# Minibinder variants against cyanophage baseplate Pam3 plug gp18

The target was the cyanophage baseplate Pam3 plug gp18 domain-containing protein.

Target sequence: MSTIYVELPLFTDAKYRYGLALEGQSWQFTFYWNTRCSQWHMDLRMEDQTPVVLGYALVPQYPMMVDYNLEDIGLTGYFILLPINATISNKITEESDIMPEFFSLFYVYNVED

Starting binder sequence: SPPFYGGMPKEDVIKMIQKAREEGEKATQISKEEFERMVKEYTVVFIQLPVKDKDGNSYNRFVVFDKKGNILAQLPEKQ

Backbone model:
């Protein structure tokens, strides 16, 4: 059983969108800064733009979307924000609005034999 | 519940990702066929990172690790 980490690039633009292949399918991601709550949010859509999860608030170092039953549509893993290096992981920036500077977003899944 | 880090401590995963960014380009390149064989036949950790070459072109680098955190190989491939 192999474990796969796929980086989703983060940018500092207030809102941006890109496509990415995960587990053999293309997905559409939108990221935006929510000034009302001072948090980054992510939208996940299928390639045809069908909404899957909209407005999910990004939380550092927390396994995200685990309870959304995404396995039914082919996503068996989870999303997580990890510090860029181990020295940052001591929670200096967990609540920072500059999250893309200190964290990278990964999709993590296992490949069965 | 799903494993957070493939059964490894979070700090070790962060270090493996950092190592992939800093050292992955120097690892031995392998073929796509050999890469797929390693995924099936070995228990490995696989890190895919977006990278840019010196001309600004984007591609993905797959870096393969053993369970001890050593780099085994890399595969540059367009996603």
């Amino acid at each position: 059983m192999s474990t796969i980490y796929v980086e989703l690039p983060l940018f500092t633009d207030a809102k941006y969108r890109y496509g990415l292949a995960l587990e053999g399918q293309s997905w559409q991601f939108t990221f935006y800064w929510n000034t009302r709550c001072s948090q980054w949010h992510m939208d996940l859509r299928m390639e045809d733009q069908t909404p899957v999860v909209l407005g999910y608030a990004l939380v550092p170092q927390y396994p995200m979307m685990v309870d959304y039953n995404l396995e039914d549509i082919g996503l068996t893993g989870y999303f997580i924000l990890l510090p860029i290096n181990a020295t940052i992981s001591n929670k200096i920036t967990e609540e920072s609005d500059i999250m893309p500077e200190f964290f990278s977003l990964f999709y993590v899944y296992n490949v069965e034999d | 519940s799903p494993p957070f880090y493939g059964g490894m401590p979070k700090e070790d995963v962060i270090k493996m990702i950092q190592k992939a960014r800093e050292e992955g380009e120097k690892a031995t390149q392998i073929s796509k066929e050999e890469f797929e064989r390693m995924v099936k036949e070995y228990t490995v950790v696989f890190i895919q990172l977006p990278v840019k070459d010196k001309d600004g072109n984007s591609y993905n680098r797959f870096v393969v690790f053993d369970k001890k955190g050593n780099i085994l190989a890399q595969l540059p491939e367009k996603q």

Nothing was tested at the bench, so every structure and every effect on binding below is a computed prediction.

## The binder's helices and the edges of its first strand

Round 1 made the swap p.Lys40Met in the binder's second helix, where the lysine had only grazed target Asp113. It was predicted to be strongly deleterious, and the starting design remained the incumbent, the best design so far. The variant could not be placed on the target with confidence. Losing a positive charge near the target's acidic tail may have mattered, but so faint a contact did not explain so large an effect.

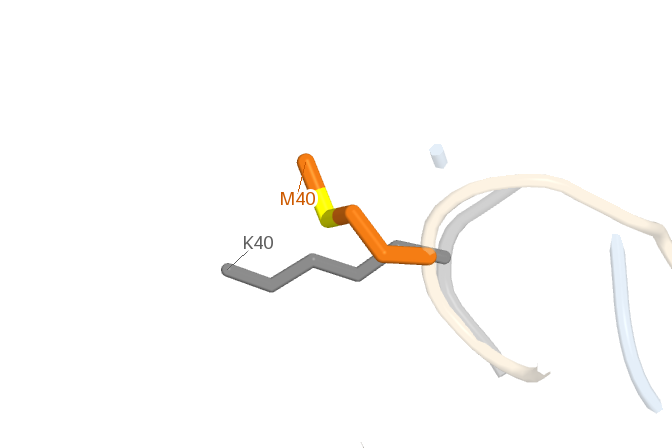
The site of p.Lys40Met, overlaid on the earlier pose, with the old side chain gray and the new one orange; target residues, blue in close-ups, are too distant to be drawn here. These views use one predicted model apiece and draw its polar contacts as dashes; the text goes by what most predictions agree on, which may be fewer bonds.

Round 2 combined p.Tyr5Ile, p.Val44Gln and p.Ile47Lys. Binder Tyr5, in the N-terminal loop, had rested on target Ile80 and made a backbone hydrogen bond to the target's own Tyr5. In the binder's first strand, Val44 had bonded through its backbone to target Ser2 and Thr3, and Ile47 had lain against target Tyr5. The variant ranked far lower than the incumbent and gave no reliable bound arrangement. A charged lysine in place of a hydrophobic contact was one plausible cause, though the three swaps could not be separated.

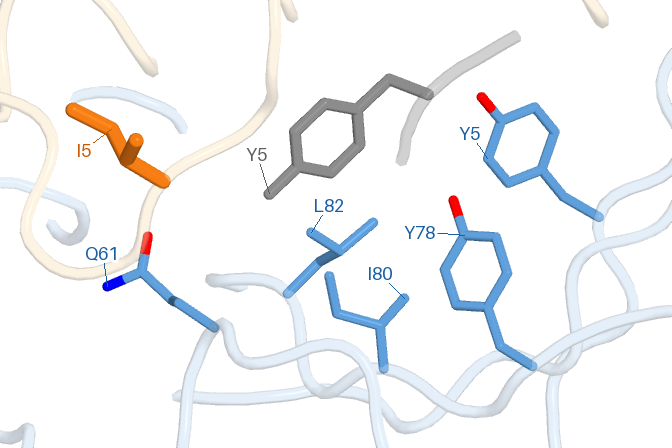
The swap p.Tyr5Ile, overlaid on the earlier pose, with target Tyr5, Gln61, Tyr78, Ile80 and Leu82.

In round 3, p.Ile14Leu came with p.Gln79Leu. Ile14, in the binder's first helix, had sat against target Pro83, Asn85 and Ala86, while the terminal Gln79 had no lasting contact. The pair was predicted to diminish binding sharply and was dropped. The modelled complex was too uncertain to show new contacts. Leucine branches farther from the backbone than isoleucine and may have fitted this patch less well, but its effect was not isolated.

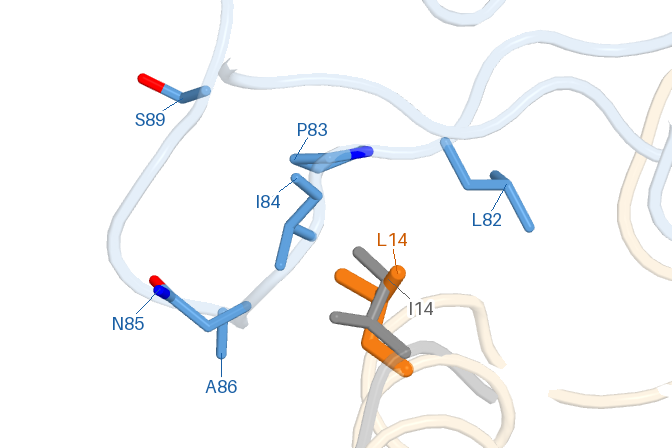
The swap p.Ile14Leu beside target Leu82 through Ala86 and Ser89.

Round 4 tested p.Thr43Val alone, in the loop leading into the binder's first strand. The threonine had leaned on target Met1 and hydrogen-bonded to its backbone. This swap was predicted to be very harmful and was not kept. Val43 only brushed Met1, and farther along, binder Leu49 lost its packing against target Glu7 and Phe106. Valine has nearly the shape of threonine but lacks the hydroxyl, which suggested that polarity mattered beside the target's N-terminus.

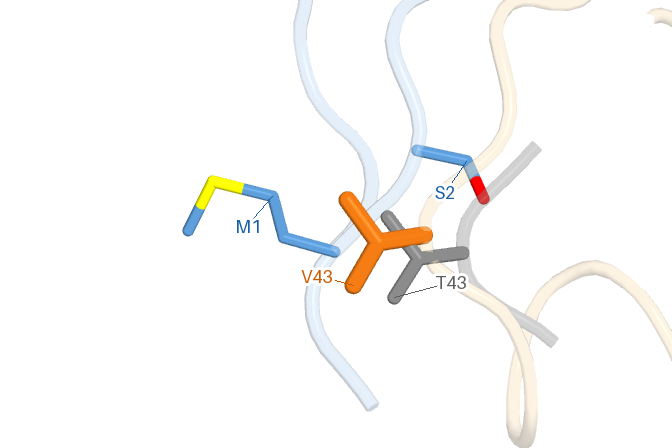
The swap p.Thr43Val with target Met1 and Ser2.

Round 5 paired p.Leu49Phe with p.Gln79Phe. Leu49, in the binder's first strand, had touched target Glu7 and Phe106, whereas Gln79 had no regular partner. The design ranked lower, leaving the incumbent in place. Phe49 kept the contact with Glu7 but not with Phe106, and Phe79 found nothing steady, although binder Phe4 now met target Tyr78. The rigid ring at position 49 perhaps could not settle where leucine had.

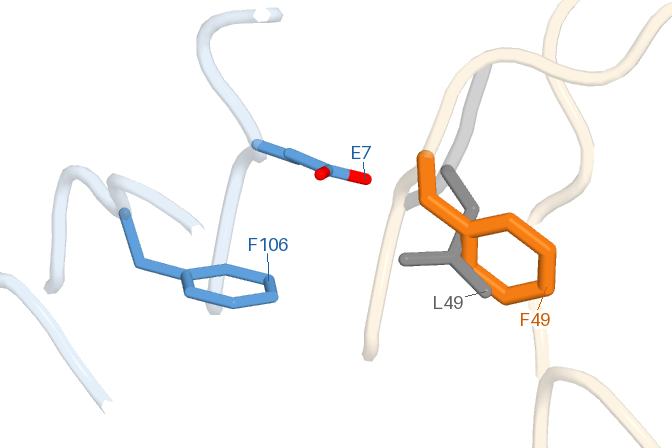
The swap p.Leu49Phe with target Glu7 and Phe106.

## The binder's N-terminal loop and helical contacts

Round 6 introduced p.Tyr5Val and p.Val39Thr. Binder Tyr5 had contacted target Ile80 and bonded through its backbone to target Tyr5. Val39, in the second helix, had touched target Val111 and made a backbone hydrogen bond to target Ser2. Together the swaps were predicted to boost binding greatly, and the variant became the incumbent.

Val5 kept the backbone bond and nestled among target Tyr5, Ile80, Leu82 and Val108. Its neighbour Gly6 gained backbone hydrogen bonds to target Thr3 and Tyr78, while Thr39 only skimmed Ser2 and Val111. The contacts suggested that a compact hydrophobic residue let the loop lie closer to this nonpolar patch, although neither swap was tested alone.

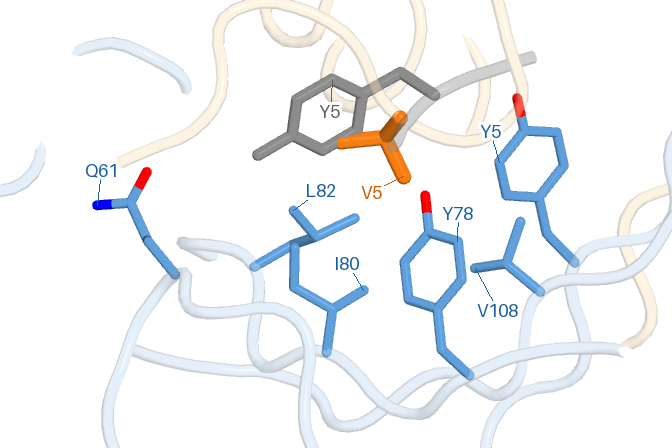
The swap p.Tyr5Val among target Tyr5, Gln61, Tyr78, Ile80, Leu82 and Val108.

Round 7 added p.Ile17Thr and p.Met38Tyr to the new incumbent. Ile17, in the first helix, had pressed against target Phe106, and Met38, in the second, had hardly reached target Ser2. The combination was predicted to be strongly deleterious and was discarded. Both new residues kept those contacts, and binder Lys10 and Val13 gained packing against target Gln61 and Leu82, respectively. However, binder Phe46 came away from target Ser2, and binder Leu49 from target Phe106. A smaller, polar threonine may have covered the Phe106 ring poorly, though the tyrosine could also have contributed.

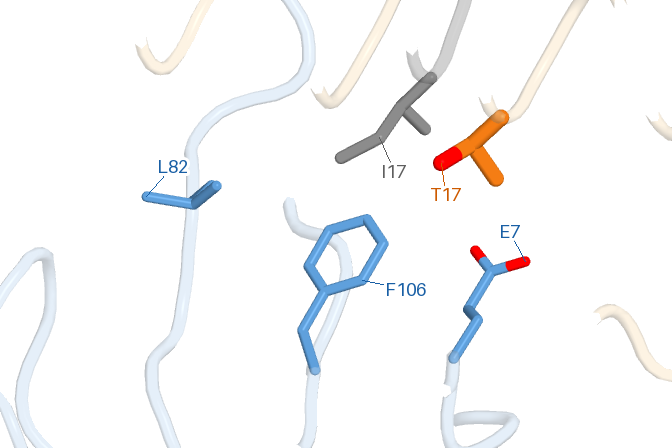
The swap p.Ile17Thr with target Glu7, Leu82 and Phe106.

The swaps in round 8 were p.Arg21His and p.Thr39Tyr. Arg21, in the first helix, had formed a salt bridge with target Glu7 and a hydrogen bond to target Ser104, while Thr39 had lightly touched target Ser2 and Val111. The variant ranked lower and was set aside. His21 managed only a hydrogen bond to Glu7, and Tyr39 lay against target Ile4 and Val111. Binder Ile14 and Gln18 lost contact with target Asn85, as did binder Leu49 with target Phe106. Histidine is shorter than arginine and mostly uncharged, so the missing salt bridge probably outweighed any new packing.

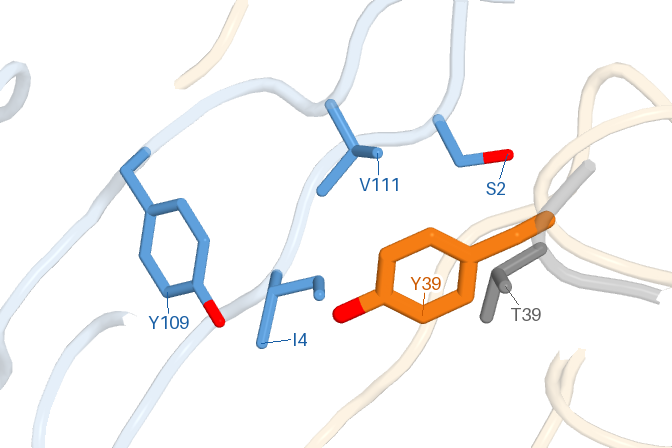
The swap p.Thr39Tyr with target Ser2, Ile4, Tyr109 and Val111.

Round 9 made the single swap p.Val5Trp, replacing the residue that had sat among target Tyr5, Ile80, Leu82 and Val108. It was predicted to diminish binding greatly, so valine stayed. Trp5 retained the backbone bond to target Tyr5 but packed only against Ile80. Binder Gly6 lost its bonds to target Thr3 and Tyr78, and binder Pro2 left target Pro63. This resembled the starting tyrosine's pattern and supported the idea that a large ring held the loop away from the target.

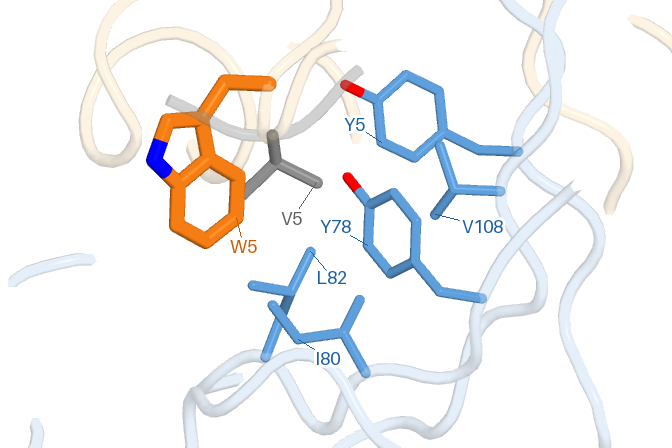
The swap p.Val5Trp with target Tyr5, Tyr78, Ile80, Leu82 and Val108.

Round 10 brought together p.Pro2Lys, p.Gly6Tyr and p.Lys10Ile. Binder Pro2 had touched target Pro63, and the Gly6 backbone had bonded to target Thr3 and Tyr78. Lys10, in the first helix, had hydrogen-bonded to target Gln61 and rested on target Leu82. The set ranked far lower and was not carried forward. Lys2 had no stable partner, Tyr6 traded the backbone bonds for packing against target Tyr78, Val108 and Asn110, and Ile10 merely lay against Gln61. Binder Val5 also lost its bond to target Tyr5 and its contacts with target Ile80 and Leu82. The loop seemed to have shifted, possibly to make room for a side chain where glycine had none.

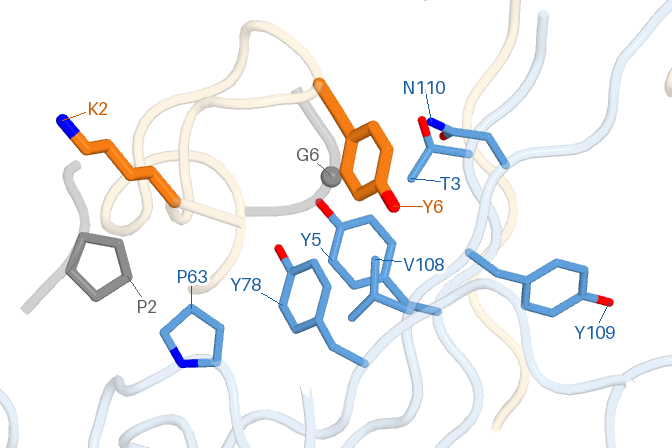
The swaps p.Gly6Tyr and p.Pro2Lys with target Thr3, Tyr5, Pro63, Tyr78 and Val108 through Asn110.

## The target's chain ends and central hydrophobic patch

Round 11 applied p.Thr39Val, p.Thr43Asp and p.Pro76Leu. In the incumbent, Thr39 had made only glancing contact with target Ser2 and Val111, and Thr43 with target Met1 and Ser2. Pro76, in the binder's third strand, had no consistent contact. The trio was predicted to be beneficial, and all three swaps passed into the new incumbent.

The restored Val39 regained its backbone bond to target Ser2 and its packing against Val111. Asp43 only grazed target Met1, Leu76 made no steady contact, and binder Val44 lost its bond to target Ser2. A nonpolar partner for Val111 was the most visible explanation, but the credit belonged to the set.

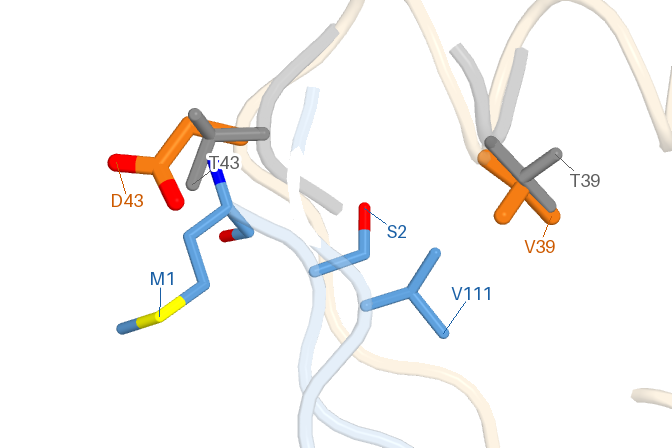
The swaps p.Thr39Val and p.Thr43Asp with target Met1, Ser2 and Val111.

Round 12 tried p.Val5Trp with p.Ile14Leu on this background. Val5 had contacted target Tyr5, Ile80 and Leu82, and Ile14 had contacted target Pro83 and Asn85. The pair was predicted to be harmful, and the incumbent stood. Trp5 kept its backbone bond and reached Ile80 and Leu82 but no longer packed against target Tyr5, while binder Gly6 lost its bond to target Tyr78. Leu14 touched Leu82 and Pro83, leaving Asn85. The result again fitted crowding at position 5, with the leucine's share unknown.

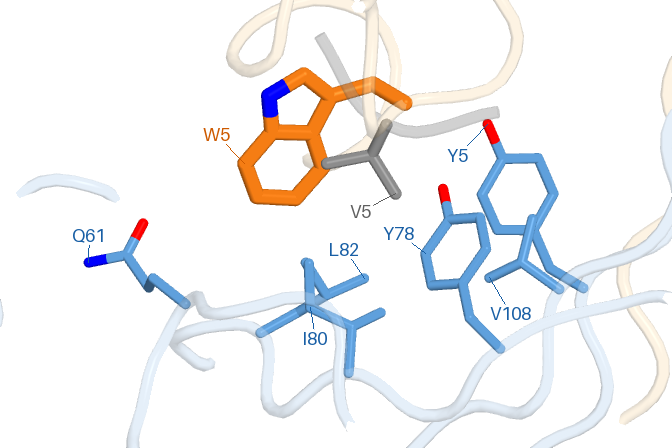
The swap p.Val5Trp with target Tyr5, Gln61, Tyr78, Ile80, Leu82 and Val108.

Round 13 changed the second helix with p.Val39Ile and p.Lys40His. Val39 had engaged target Ser2 and Val111, and Lys40 had just reached target Asp113. The change was predicted to be neutral and was not adopted. Ile39 reproduced the valine's contacts, and His40 brushed target Val111, Glu112 and Asp113. Position 39 apparently had room for a slightly larger aliphatic residue. The tolerance of histidine also argued against charge loss as the sole explanation for round 1.

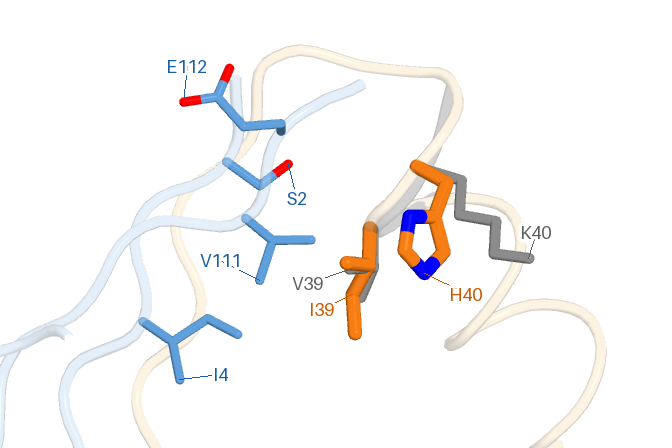
The swaps p.Val39Ile and p.Lys40His with target Ser2, Ile4, Val111 and Glu112.

## The paired strands and surrounding loops

Round 14 tested p.Phe46Val in the binder's first strand. Phe46 had lain against target Ser2 and Ile4, with its backbone paired to those of target Thr3 and Tyr5. The swap was predicted to be helpful, and this design became the incumbent. Val46 preserved the pairing and the Ile4 contact. Binder Val44 recovered its backbone bond to target Ser2, and binder Asp43 now packed against target Met1. Valine favors strand geometry, and its smaller size probably let the target's N-terminus settle closer.

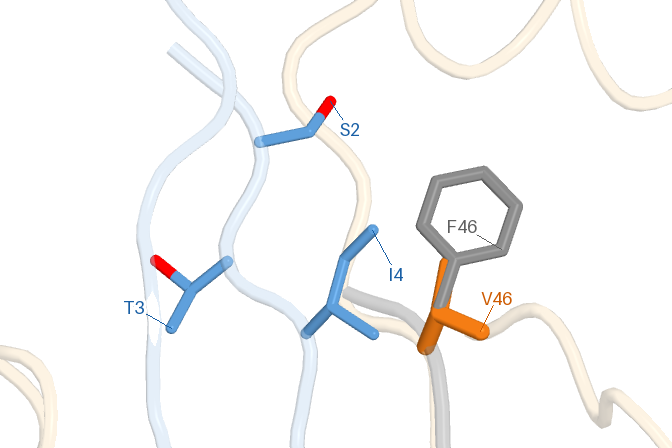
The swap p.Phe46Val with target Ser2, Thr3 and Ile4.

In round 15, p.Lys67Arg altered a binder loop residue that had scarcely touched target Met1. The variant ranked about level with the incumbent, which was retained. Arg67 hydrogen-bonded to the Met1 backbone and to target Thr3, but binder Asp43 lost both its packing and its own hydrogen bond with Met1. The new contacts seemed to replace existing ones, leaving no net gain.

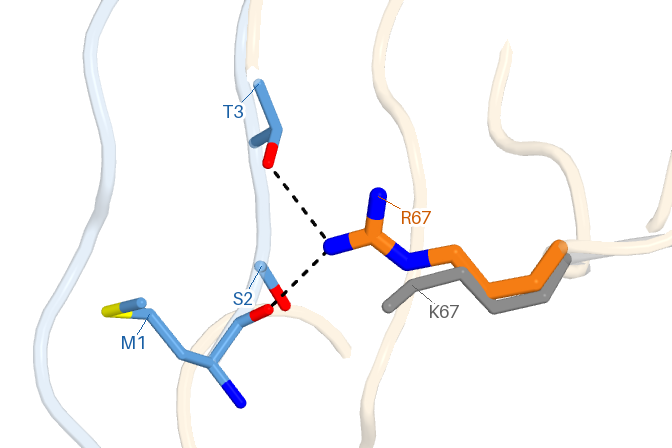
The swap p.Lys67Arg with target Met1, Ser2 and Thr3.

Round 16 combined p.Ile14Met and p.Asp43Ser. Ile14 had rested on target Pro83 and Asn85, while Asp43 had touched target Met1 and bonded to its backbone. The swaps were predicted to be harmless but of no benefit, and were left out. Met14 kept the isoleucine's partners and added target Ala86, Ser43 kept only the hydrogen bond, and binder Pro2 gained contact with target Gln61. A flexible hydrophobic chain and a small polar group appeared to be adequate substitutes at these sites.

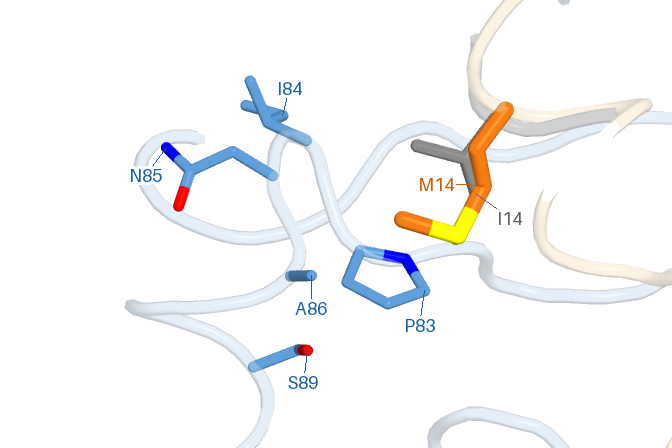
The swap p.Ile14Met with target Pro83 through Ala86 and Ser89.

Round 17 made the swaps p.Pro2Trp, p.Asp43Glu and p.Val45Leu. Binder Pro2 had contacted target Tyr62, Asp43 had held target Met1, and Val45, in the first strand, had lain against target Tyr5. The net effect was predicted to be neutral, so the incumbent was unchanged. Trp2 spread over target Tyr62 and Pro63 and bonded backbone to backbone with target Gln61. Leu45 kept the Tyr5 contact, and binder Gln18 met target Asn85. Glu43 still touched Met1 but lost the hydrogen bond and came near the negative charge of target Asp113, which may have offset the gains.

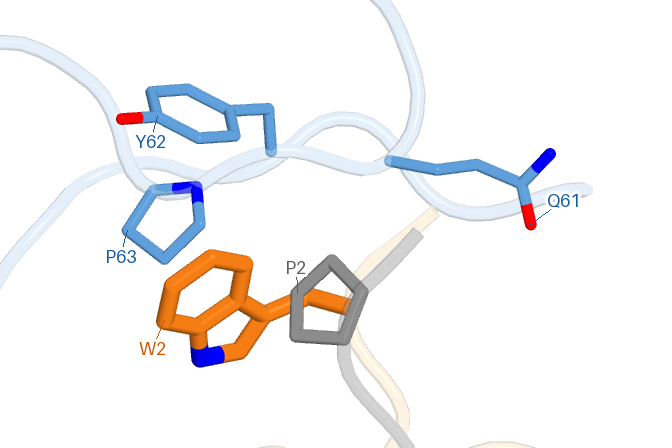
The swap p.Pro2Trp with target Gln61, Tyr62 and Pro63.

## The whole interface

The best design was the incumbent from round 14, which ranked far higher than the start and had a confidently predicted interface. It carried p.Tyr5Val, p.Thr43Asp, p.Phe46Val and p.Pro76Leu, with position 39 back at its starting valine.

Final binder sequence: SPPFVGGMPKEDVIKMIQKAREEGEKATQISKEEFERMVKEYDVVVIQLPVKDKDGNSYNRFVVFDKKGNILAQLLEKQ

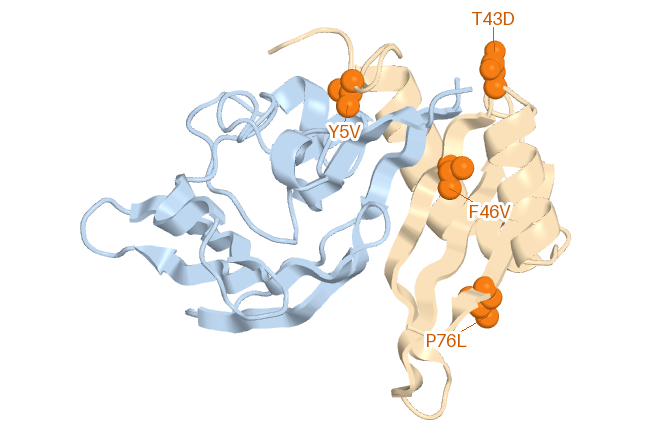
The whole final complex, with the target pale blue, the binder pale orange and the side chains that differ from the start as orange spheres.

The predictions favored a binder whose residues 44, 46 and 48 paired backbone to backbone with target Thr3, Tyr5 and Glu7, with valine preferred to phenylalanine at 46. Aliphatic residues at binder positions 13, 45 and 47 covered target Tyr5, and those at 17 and 49 covered target Phe106. In the binder's N-terminal loop, a compact Val5 followed by Gly6 suited the patch around target Tyr78, Ile80 and Leu82. Around this core, the favored designs kept binder Arg21 against target Glu7 and binder Lys10 against target Gln61. They accepted isoleucine or methionine at 14, valine or isoleucine at 39, and a polar residue at 43.

Single swaps argued against tryptophan at binder position 5, methionine at 40 and valine at 43. Combined swaps cautioned, less certainly, against bulk at 6, leucine at 14, histidine at 21, phenylalanine at 49 and polar residues at 17 or 47. Overall, the predictions favored compact side chains that preserved backbone hydrogen bonding over larger ones that added contacts at the rim.